# Substitutions in a minibinder against a JAB domain-containing protein

The target was a JAB domain-containing protein from a Planctomycetota bacterium.

Target sequence: MTSASAVAEHYRTLQKYDREHLVRLDLDNANRLIGEETVAIGTANMALMSPREIFMGALLNGAVRIIILHNHPGGNPEPSREDVEVWKRLKDAGEILHVPLLDFMIIGDHGRYACVDENTLEVRE

Starting binder sequence: MEELLKKYEEDLKEIKEVYEKIKDLSSEDAMKYLKDWGKKNDEELEELVEKLEKKTKEKGLSEKFYKRVMNGYLALYAFDLKEKIEELKKEQ

Predicted structure:
Amino acid sequence: MTSASAVAEHYRTLQKYDREHLVRLDLDNANRLIGEETVAIGTANMALMSPREIFMGALLNGAVRIIILHNHPGGNPEPSREDVEVWKRLKDAGEILHVPLLDFMIIGDHGRYACVDENTLEVRE
Amino acid sequence: MEELLKKYEEDLKEIKEVYEKIKDLSSEDAMKYLKDWGKKNDEELEELVEKLEKKTKEKGLSEKFYKRVMNGYLALYAFDLKEKIEELKKEQ
């Protein structure tokens, strides 16, 4: 796995789902994709997701890093406050485990996406 | 409210004690301890140990892999408890 734009292009069809999804991508030392799992569907389920459950799947797959993908069915990739809170919890858990969260990406329509970080949001095409 | 805080603090202490009991055991002995403890205290842990046993039969997993998964589970359990404790303290 190389760049946010490459990931967004590869998973562009995530935008077509009619409900919000949260997907974990598992990466090895060479940033190769070694696992992929939908870990939540629907906004209520995403708010209730435990970092423990998410990272246990990654550890069992032998992941050394993960990426989280999310979609907004309305097409606007701008993160909600809840998305930022999920990101923060997963980032903190990843640091504890030494399995860092490389990116938390939100896929919108027309090839648009956002990458969540502490200080900036950039919507890209 | 204060009783729930005490319970979470006691659970956190117990998880740390579980870690101390297993950290110097072989993977085999640690998995046996955790499976027995999980039966009594945490179904999710029991299920995790069973998944690890299956992977051992399939791939011959290393001791480093077992330790990473089990230590990771306990660390995340402690993390969840610490969050609950902090949230309750803010409500007071």
């Amino acid at each position: 796995m190389t760049s946010a734009s490459a990931v967004a292009e590869h998973y562009r069809t995530l935008q077509k789902y009619d409900r919000e999804h949260l997907v974990r991508l598992d990466l090895d030392n060479a940033n190769r994709l070694i696992g992929e799992e939908t870990v939540a569907i629907g906004t209520a389920n995403m708010a209730l997701m435990s970092p423990r459950e998410i990272f246990m799947g990654a550890l069992l797959n032998g992941a050394v890093r993960i990426i989280i993908l999310h979609n907004h069915p309305g097409g606007n990739p701008e993160p909600s406050r809840e998305d930022v809170e999920v990101w923060k919890r997963l980032k903190d858990a990843g640091e504890i485990l030494h399995v860092p969260l490389l990116d938390f990406m939100i896929i919108g329509d027309h090839g648009r996406y956002a990458c969540v970080d502490e200080n900036t949001l950039e919507v890209r095409e | 409210m204060e009783e729930l805080l005490k319970k979470y603090e006691e659970d956190l202490k117990e998880i740390k004690e579980v870690y101390e009991k297993i950290k110097d055991l072989s993977s085999e002995d640690a998995m046996k301890y955790l499976k027995d403890w999980g039966k009594k205290n945490d179904e999710e842990l029991e299920e995790l140990v069973e998944k690890l046993e299956k992977k051992t039969k399939e791939k011959g997993l290393s001791e480093k892999f077992y330790k990473r998964v089990m230590n990771g589970y306990l660390a995340l359990y402690a993390f969840d408890l610490k969050e609950k404790i902090e949230e309750l303290k803010k409500e007071q």

All structures and outcomes here were computed, not measured, and may not reflect real binding.

## Design 1

As far as binding the target went, L to W at position 76 was predicted to be detrimental. On binder helix 4, L76 had rested against target R52, A93 and L97. With tryptophan, the binder could not be placed reliably, perhaps because the ring was too bulky for this site. The starting design remained the current lead.

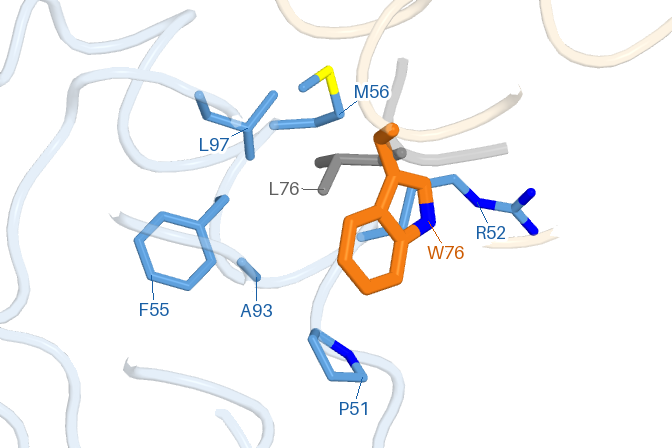
L to W at position 76, with the old side chain gray, the new one orange, and target residues including R52, A93 and L97 blue. In every panel, a dashed line is a polar contact in that particular model; the text counts only contacts that most of the models share.

## Design 2

With L to P at position 48, predicted binding was compromised. On binder helix 3, L48 had covered target M56 and L60, and the variant had no dependable binding geometry. Proline lacks the backbone NH needed for helical hydrogen bonding, so it may have distorted the helix. The substitution was dropped.

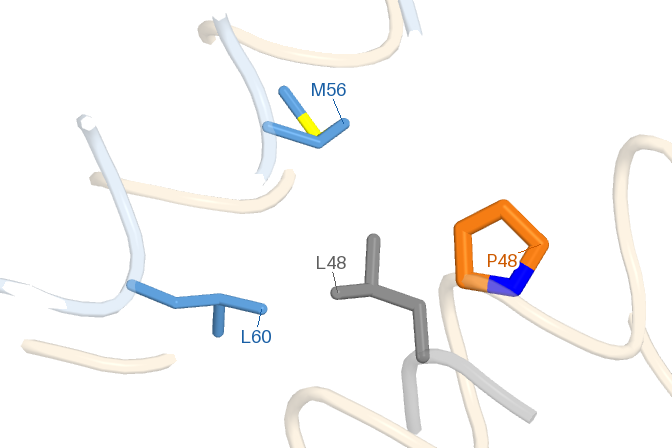
L to P at position 48, overlaid on the earlier pose beside target M56 and L60.

## Design 3

After A to I at position 75, the modelled grip on the target tightened. On binder helix 4, alanine had only grazed target I96, whereas isoleucine lay against both I96 and L97, probably covering this hydrophobic patch better. Binder L76 and F79 also gained contacts, although binder L52 and K55 let go of target L60. This became the current lead.

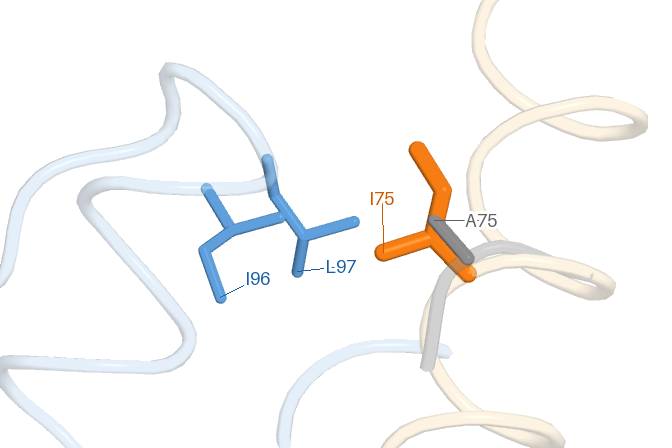
A to I at position 75, with target I96 and L97.

## Design 4

Together, F to Y at position 65, R to E at position 68 and L to H at position 76 were predicted to be severely detrimental to binding. On helix 4, the original residues had met target L60, target L59 and the A63 backbone, and target R52, F55, M56 and L97, respectively. No reliable complex emerged, and no single substitution could be blamed. All were discarded.

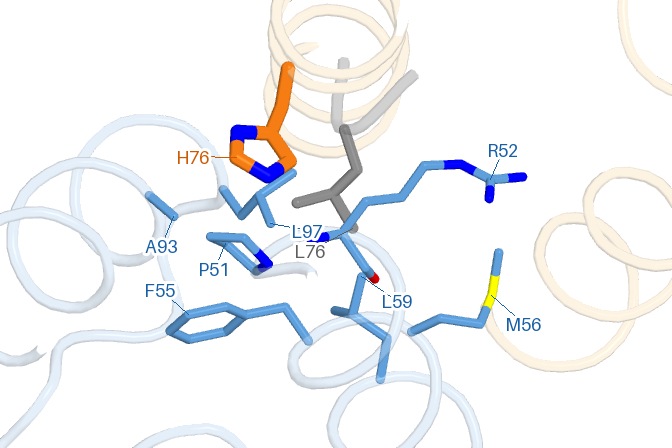
L to H at position 76, among target residues including R52, F55, M56 and L97.

## Design 5

With Y to K at position 77, computed binding was essentially untouched. The helix 4 tyrosine had only brushed target R52. Lysine put a positive charge near that arginine, and binder Y73 lost its hydrogen bond to it, apparently at little cost. The current lead stood.

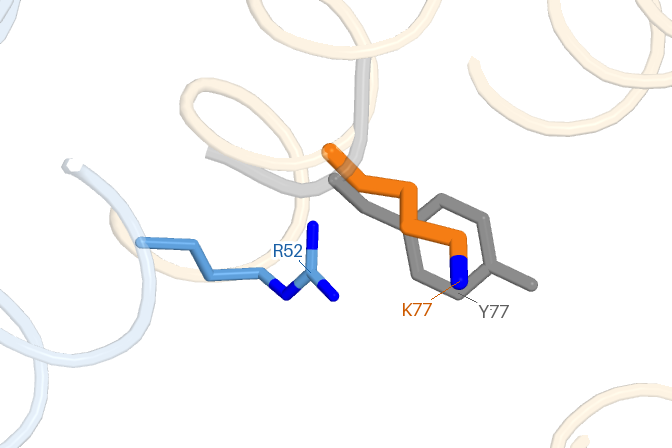
Y to K at position 77, beside target R52.

## Design 6

After V to A at position 69, the predicted grip loosened. This helix 4 residue still touched target L59, but the binder shifted. Its R68 lost a hydrogen bond to the target A63 backbone, its I75 left target L97, and its L76 traded target F55 for A93. Valine, whose bulk may have kept the helix seated, was retained.

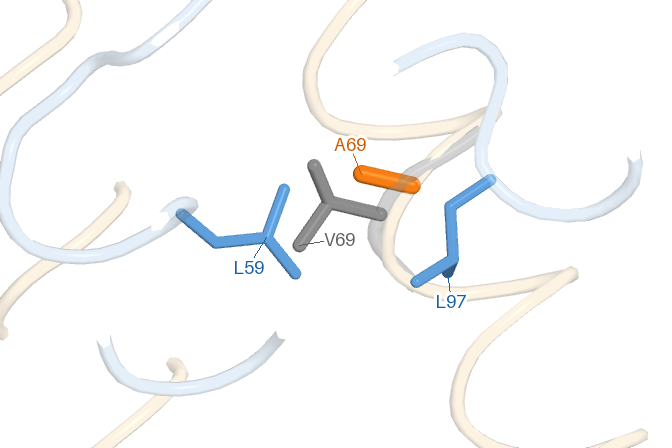
V to A at position 69, with the old binder overlaid on the new pose near target L59 and L97.

## Design 7

For target binding, S to A at position 27 was predicted to be beneficial. Neither residue made a steady target contact from helix 2, although binder K51 newly leaned on target L60. Alanine generally suits helices, but the contacts offered no direct explanation. This became the current lead.

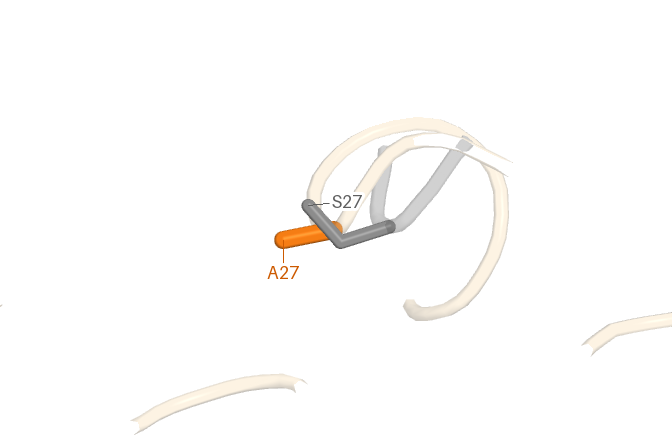
S to A at position 27, with no target residue close enough to draw.

## Design 8

With E to A at position 44, expected binding was severely compromised. The helix 3 glutamate had formed a salt bridge with target R52, while alanine made no lasting contact. New contacts elsewhere, including a bridge from binder D80 to the same arginine, did not compensate. This suggested that the placement of the negative charge mattered, and E44 stayed.

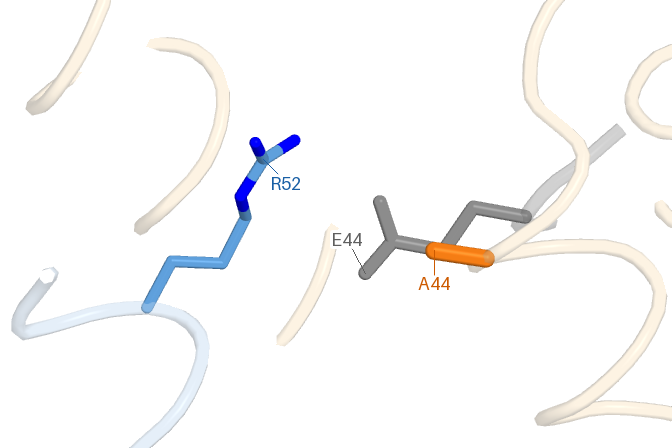
E to A at position 44, beside target R52.

## Design 9

After K to I at position 51, the computed grip loosened. On helix 3, lysine had lain against target L60, which isoleucine scarcely reached. However, binder R68 and D80 gained contacts with target L59 and R52, respectively, so the cause of the decline was unclear. The current lead was kept.

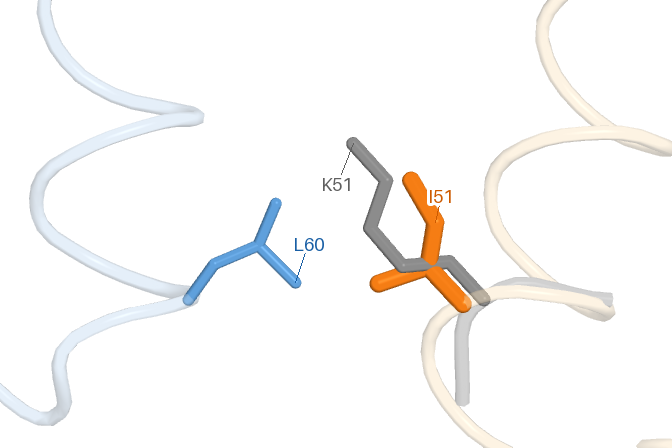
K to I at position 51, beside target L60.

## Design 10

As far as binding went, Y to K at position 8, S to T at position 62 and D to E at position 80 were jointly predicted to be beneficial. Binder positions 8, in helix 1, and 62, in a loop, had no steady target contacts before or after. On helix 4, D80 had only skimmed target R52. Glutamate, one methylene longer, formed a salt bridge with target R52, hydrogen-bonded to its backbone and to target S50, and nestled against target P51 and R52.

Binder D42 also gained a bridge to that arginine, while binder K51 and I75 lost their packing against target L60 and L97, respectively. The glutamate's reach was a plausible cause of the gain, though it was never tested alone. All three substitutions entered the current lead.

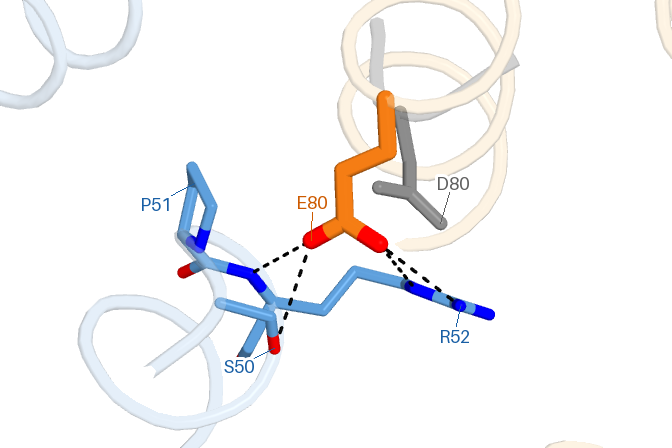
D to E at position 80, with target S50, P51 and R52.

## Design 11

With K to I at position 51 in this new background, predicted binding was about unchanged. This time lysine had hardly reached target L60, and isoleucine settled against it. Given design 9, isoleucine offered no advantage whether or not it made that contact. It was not adopted.

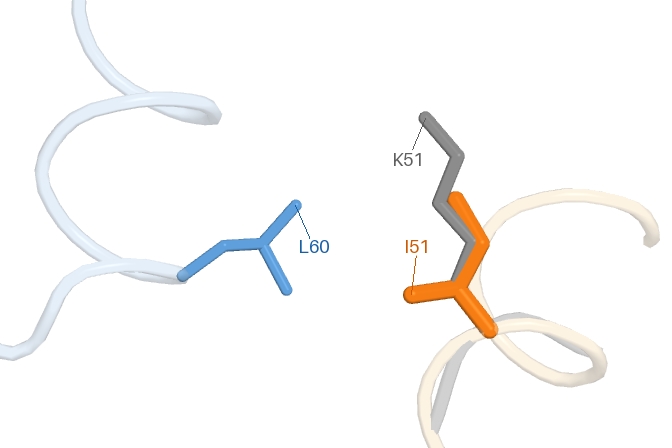
K to I at position 51, with target L60.

## Design 12

After L to T at position 48, K to I at position 51 and Y to K at position 77, the modelled grip neither tightened nor loosened appreciably. Binder T48 lost target L60 and only grazed M56, but binder I51 picked up L60, possibly compensating. Binder K77 again sat near target R52, and binder Y73 again lost its hydrogen bond. Tolerance of threonine here suggested that proline had harmed the backbone in design 2. The current lead stood.

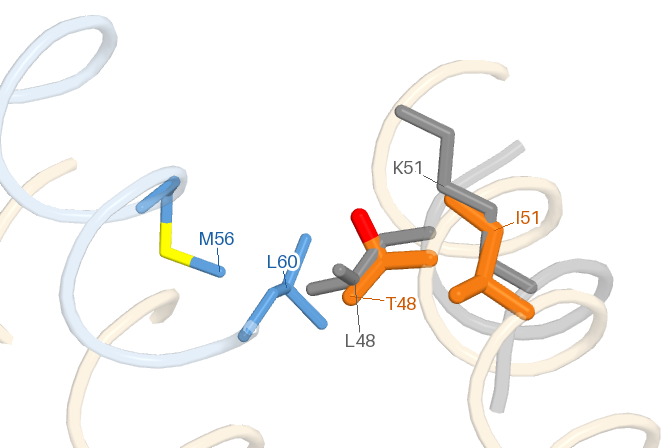
L to T at position 48 and K to I at position 51, with target M56 and L60.

## Design 13

In combination, G to R at position 72, L to Q at position 76 and Y to F at position 77 were predicted to be highly detrimental to binding. Binder G72 had lightly touched target M56, L59 and L97, binder L76 had met target P51, R52, F55 and L97, and binder Y77 had leaned on target R52. The variant had no convincing placement. Crowding by the new arginine or burial of polar glutamine could have been responsible, and none of the substitutions was kept.

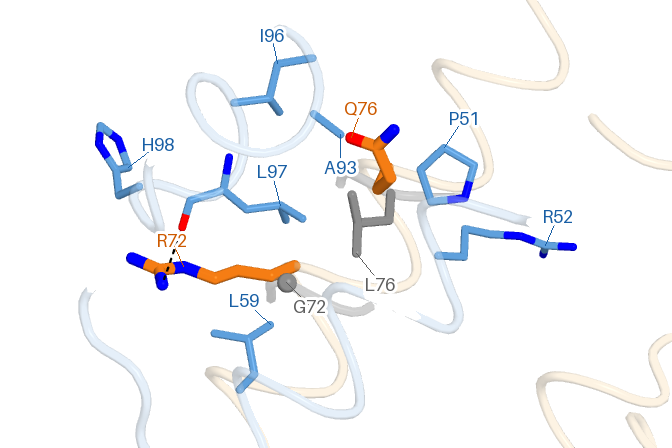
L to Q at position 76 and G to R at position 72, near target residues including R52, L59 and L97.

## Design 14

With T to N at position 56, expected binding was largely unaffected. Neither side chain engaged the target steadily from helix 3, and a new contact between binder L52 and target L60 brought no evident benefit. Threonine stayed.

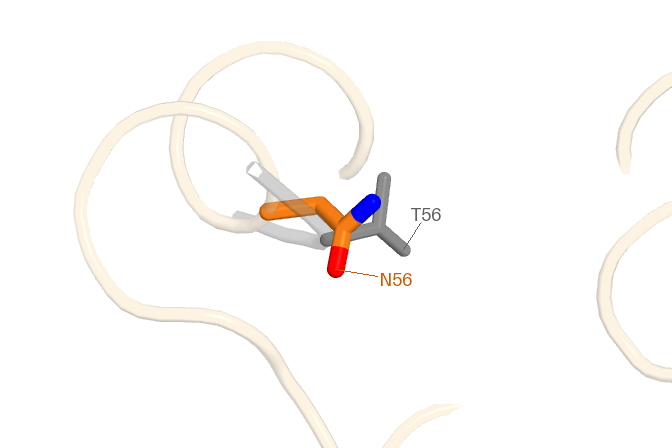
T to N at position 56, with no target residue near enough to show.

## Design 15

After K to R at position 51, I to V at position 75 and E to H at position 80, the predicted grip loosened sharply. Binder position 51 still only brushed target L60, and binder V75 gained packing against target I96 and L97. Histidine, however, lost the glutamate's whole network with target S50, P51 and R52, and binder D42 lost its salt bridge. Those losses seemed the likeliest cause, although the substitutions were not separated. The design was set aside.

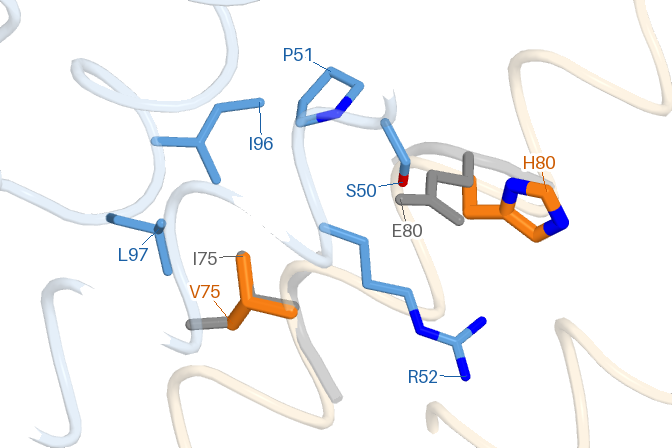
E to H at position 80 and I to V at position 75, with target S50, P51, R52, I96 and L97.

## Design 16

For binding the target, F to T at position 65 was computed to be detrimental. The helix 4 phenylalanine had rested on target L60, whereas threonine held no steady contact, probably being too short and polar to cover that leucine. Phenylalanine was retained.

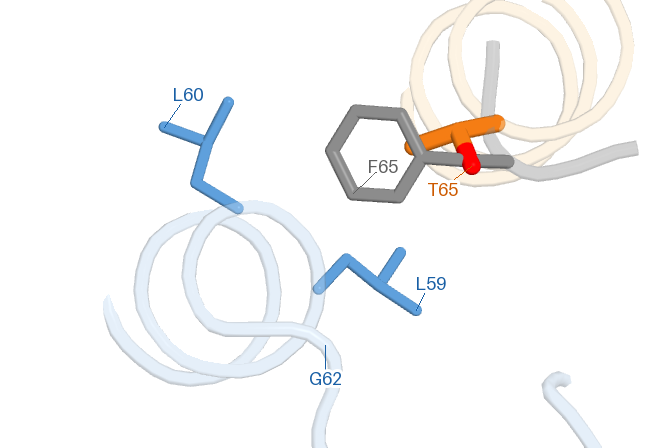
F to T at position 65, with target L59, L60 and G62.

## Design 17

With F to L at position 65, Y to V at position 73 and L to D at position 76, predicted binding was badly compromised. Binder F65 had covered target L60, and binder Y73 had met target R52 and M56. The variant could not be positioned with confidence. Placing a charge where binder L76 had touched target P51, F55 and L97 was probably costly, though the other substitutions may have contributed. None was carried forward.

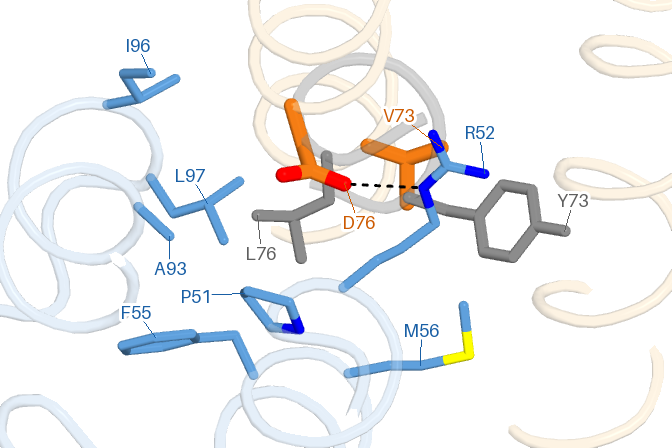
L to D at position 76 and Y to V at position 73, among target residues including R52, F55, M56 and L97.

## Final design

Design 10 was the best overall, with far better predicted binding than the start. It carried Y to K at position 8, S to A at position 27, S to T at position 62, A to I at position 75 and D to E at position 80.

Final binder sequence: MEELLKKKEEDLKEIKEVYEKIKDLSAEDAMKYLKDWGKKNDEELEELVEKLEKKTKEKGLTEKFYKRVMNGYLILYAFELKEKIEELKKEQ

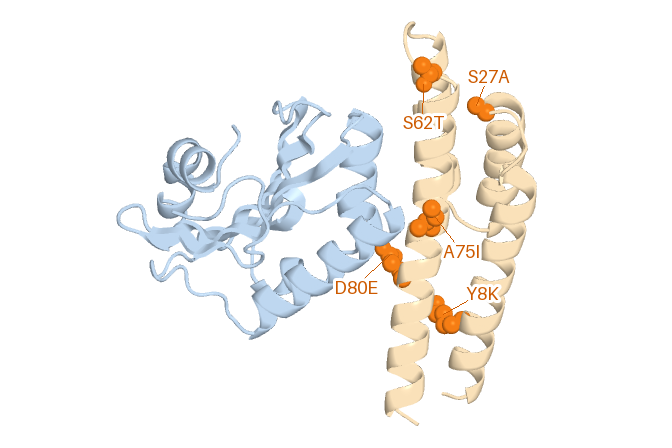
The final complex, with the target pale blue, the binder pale orange and side chains that differ from the start as orange spheres.

## What the predictions favored

The predictions favored acidic side chains around target R52, supplied by binder D42, E44 and E80. The evidence was clearest for E44, since position 80 only changed alongside others. Binder E83 paired with target R89 but was never varied.

They also favored hydrophobic coverage from binder helices 3 and 4: L48 on target M56 and L60, a large ring at 65 on target L60, valine over alanine at 69 on target L59, and leucine at 76 against target P51, F55 and L97. Isoleucine outperformed alanine at 75, although its contact with target I96 was light by the end. Binder R68, Y73 and F79 added contacts but were not tested individually, while position 77 tolerated lysine.

The changes to avoid, by these predictions, were removing the acid at binder position 44, putting proline at 48, and shrinking 65 or 69. Bulky or polar replacements for L76 also looked unfavorable, as every design that altered it, alone or in combination, lost a reliable binding geometry.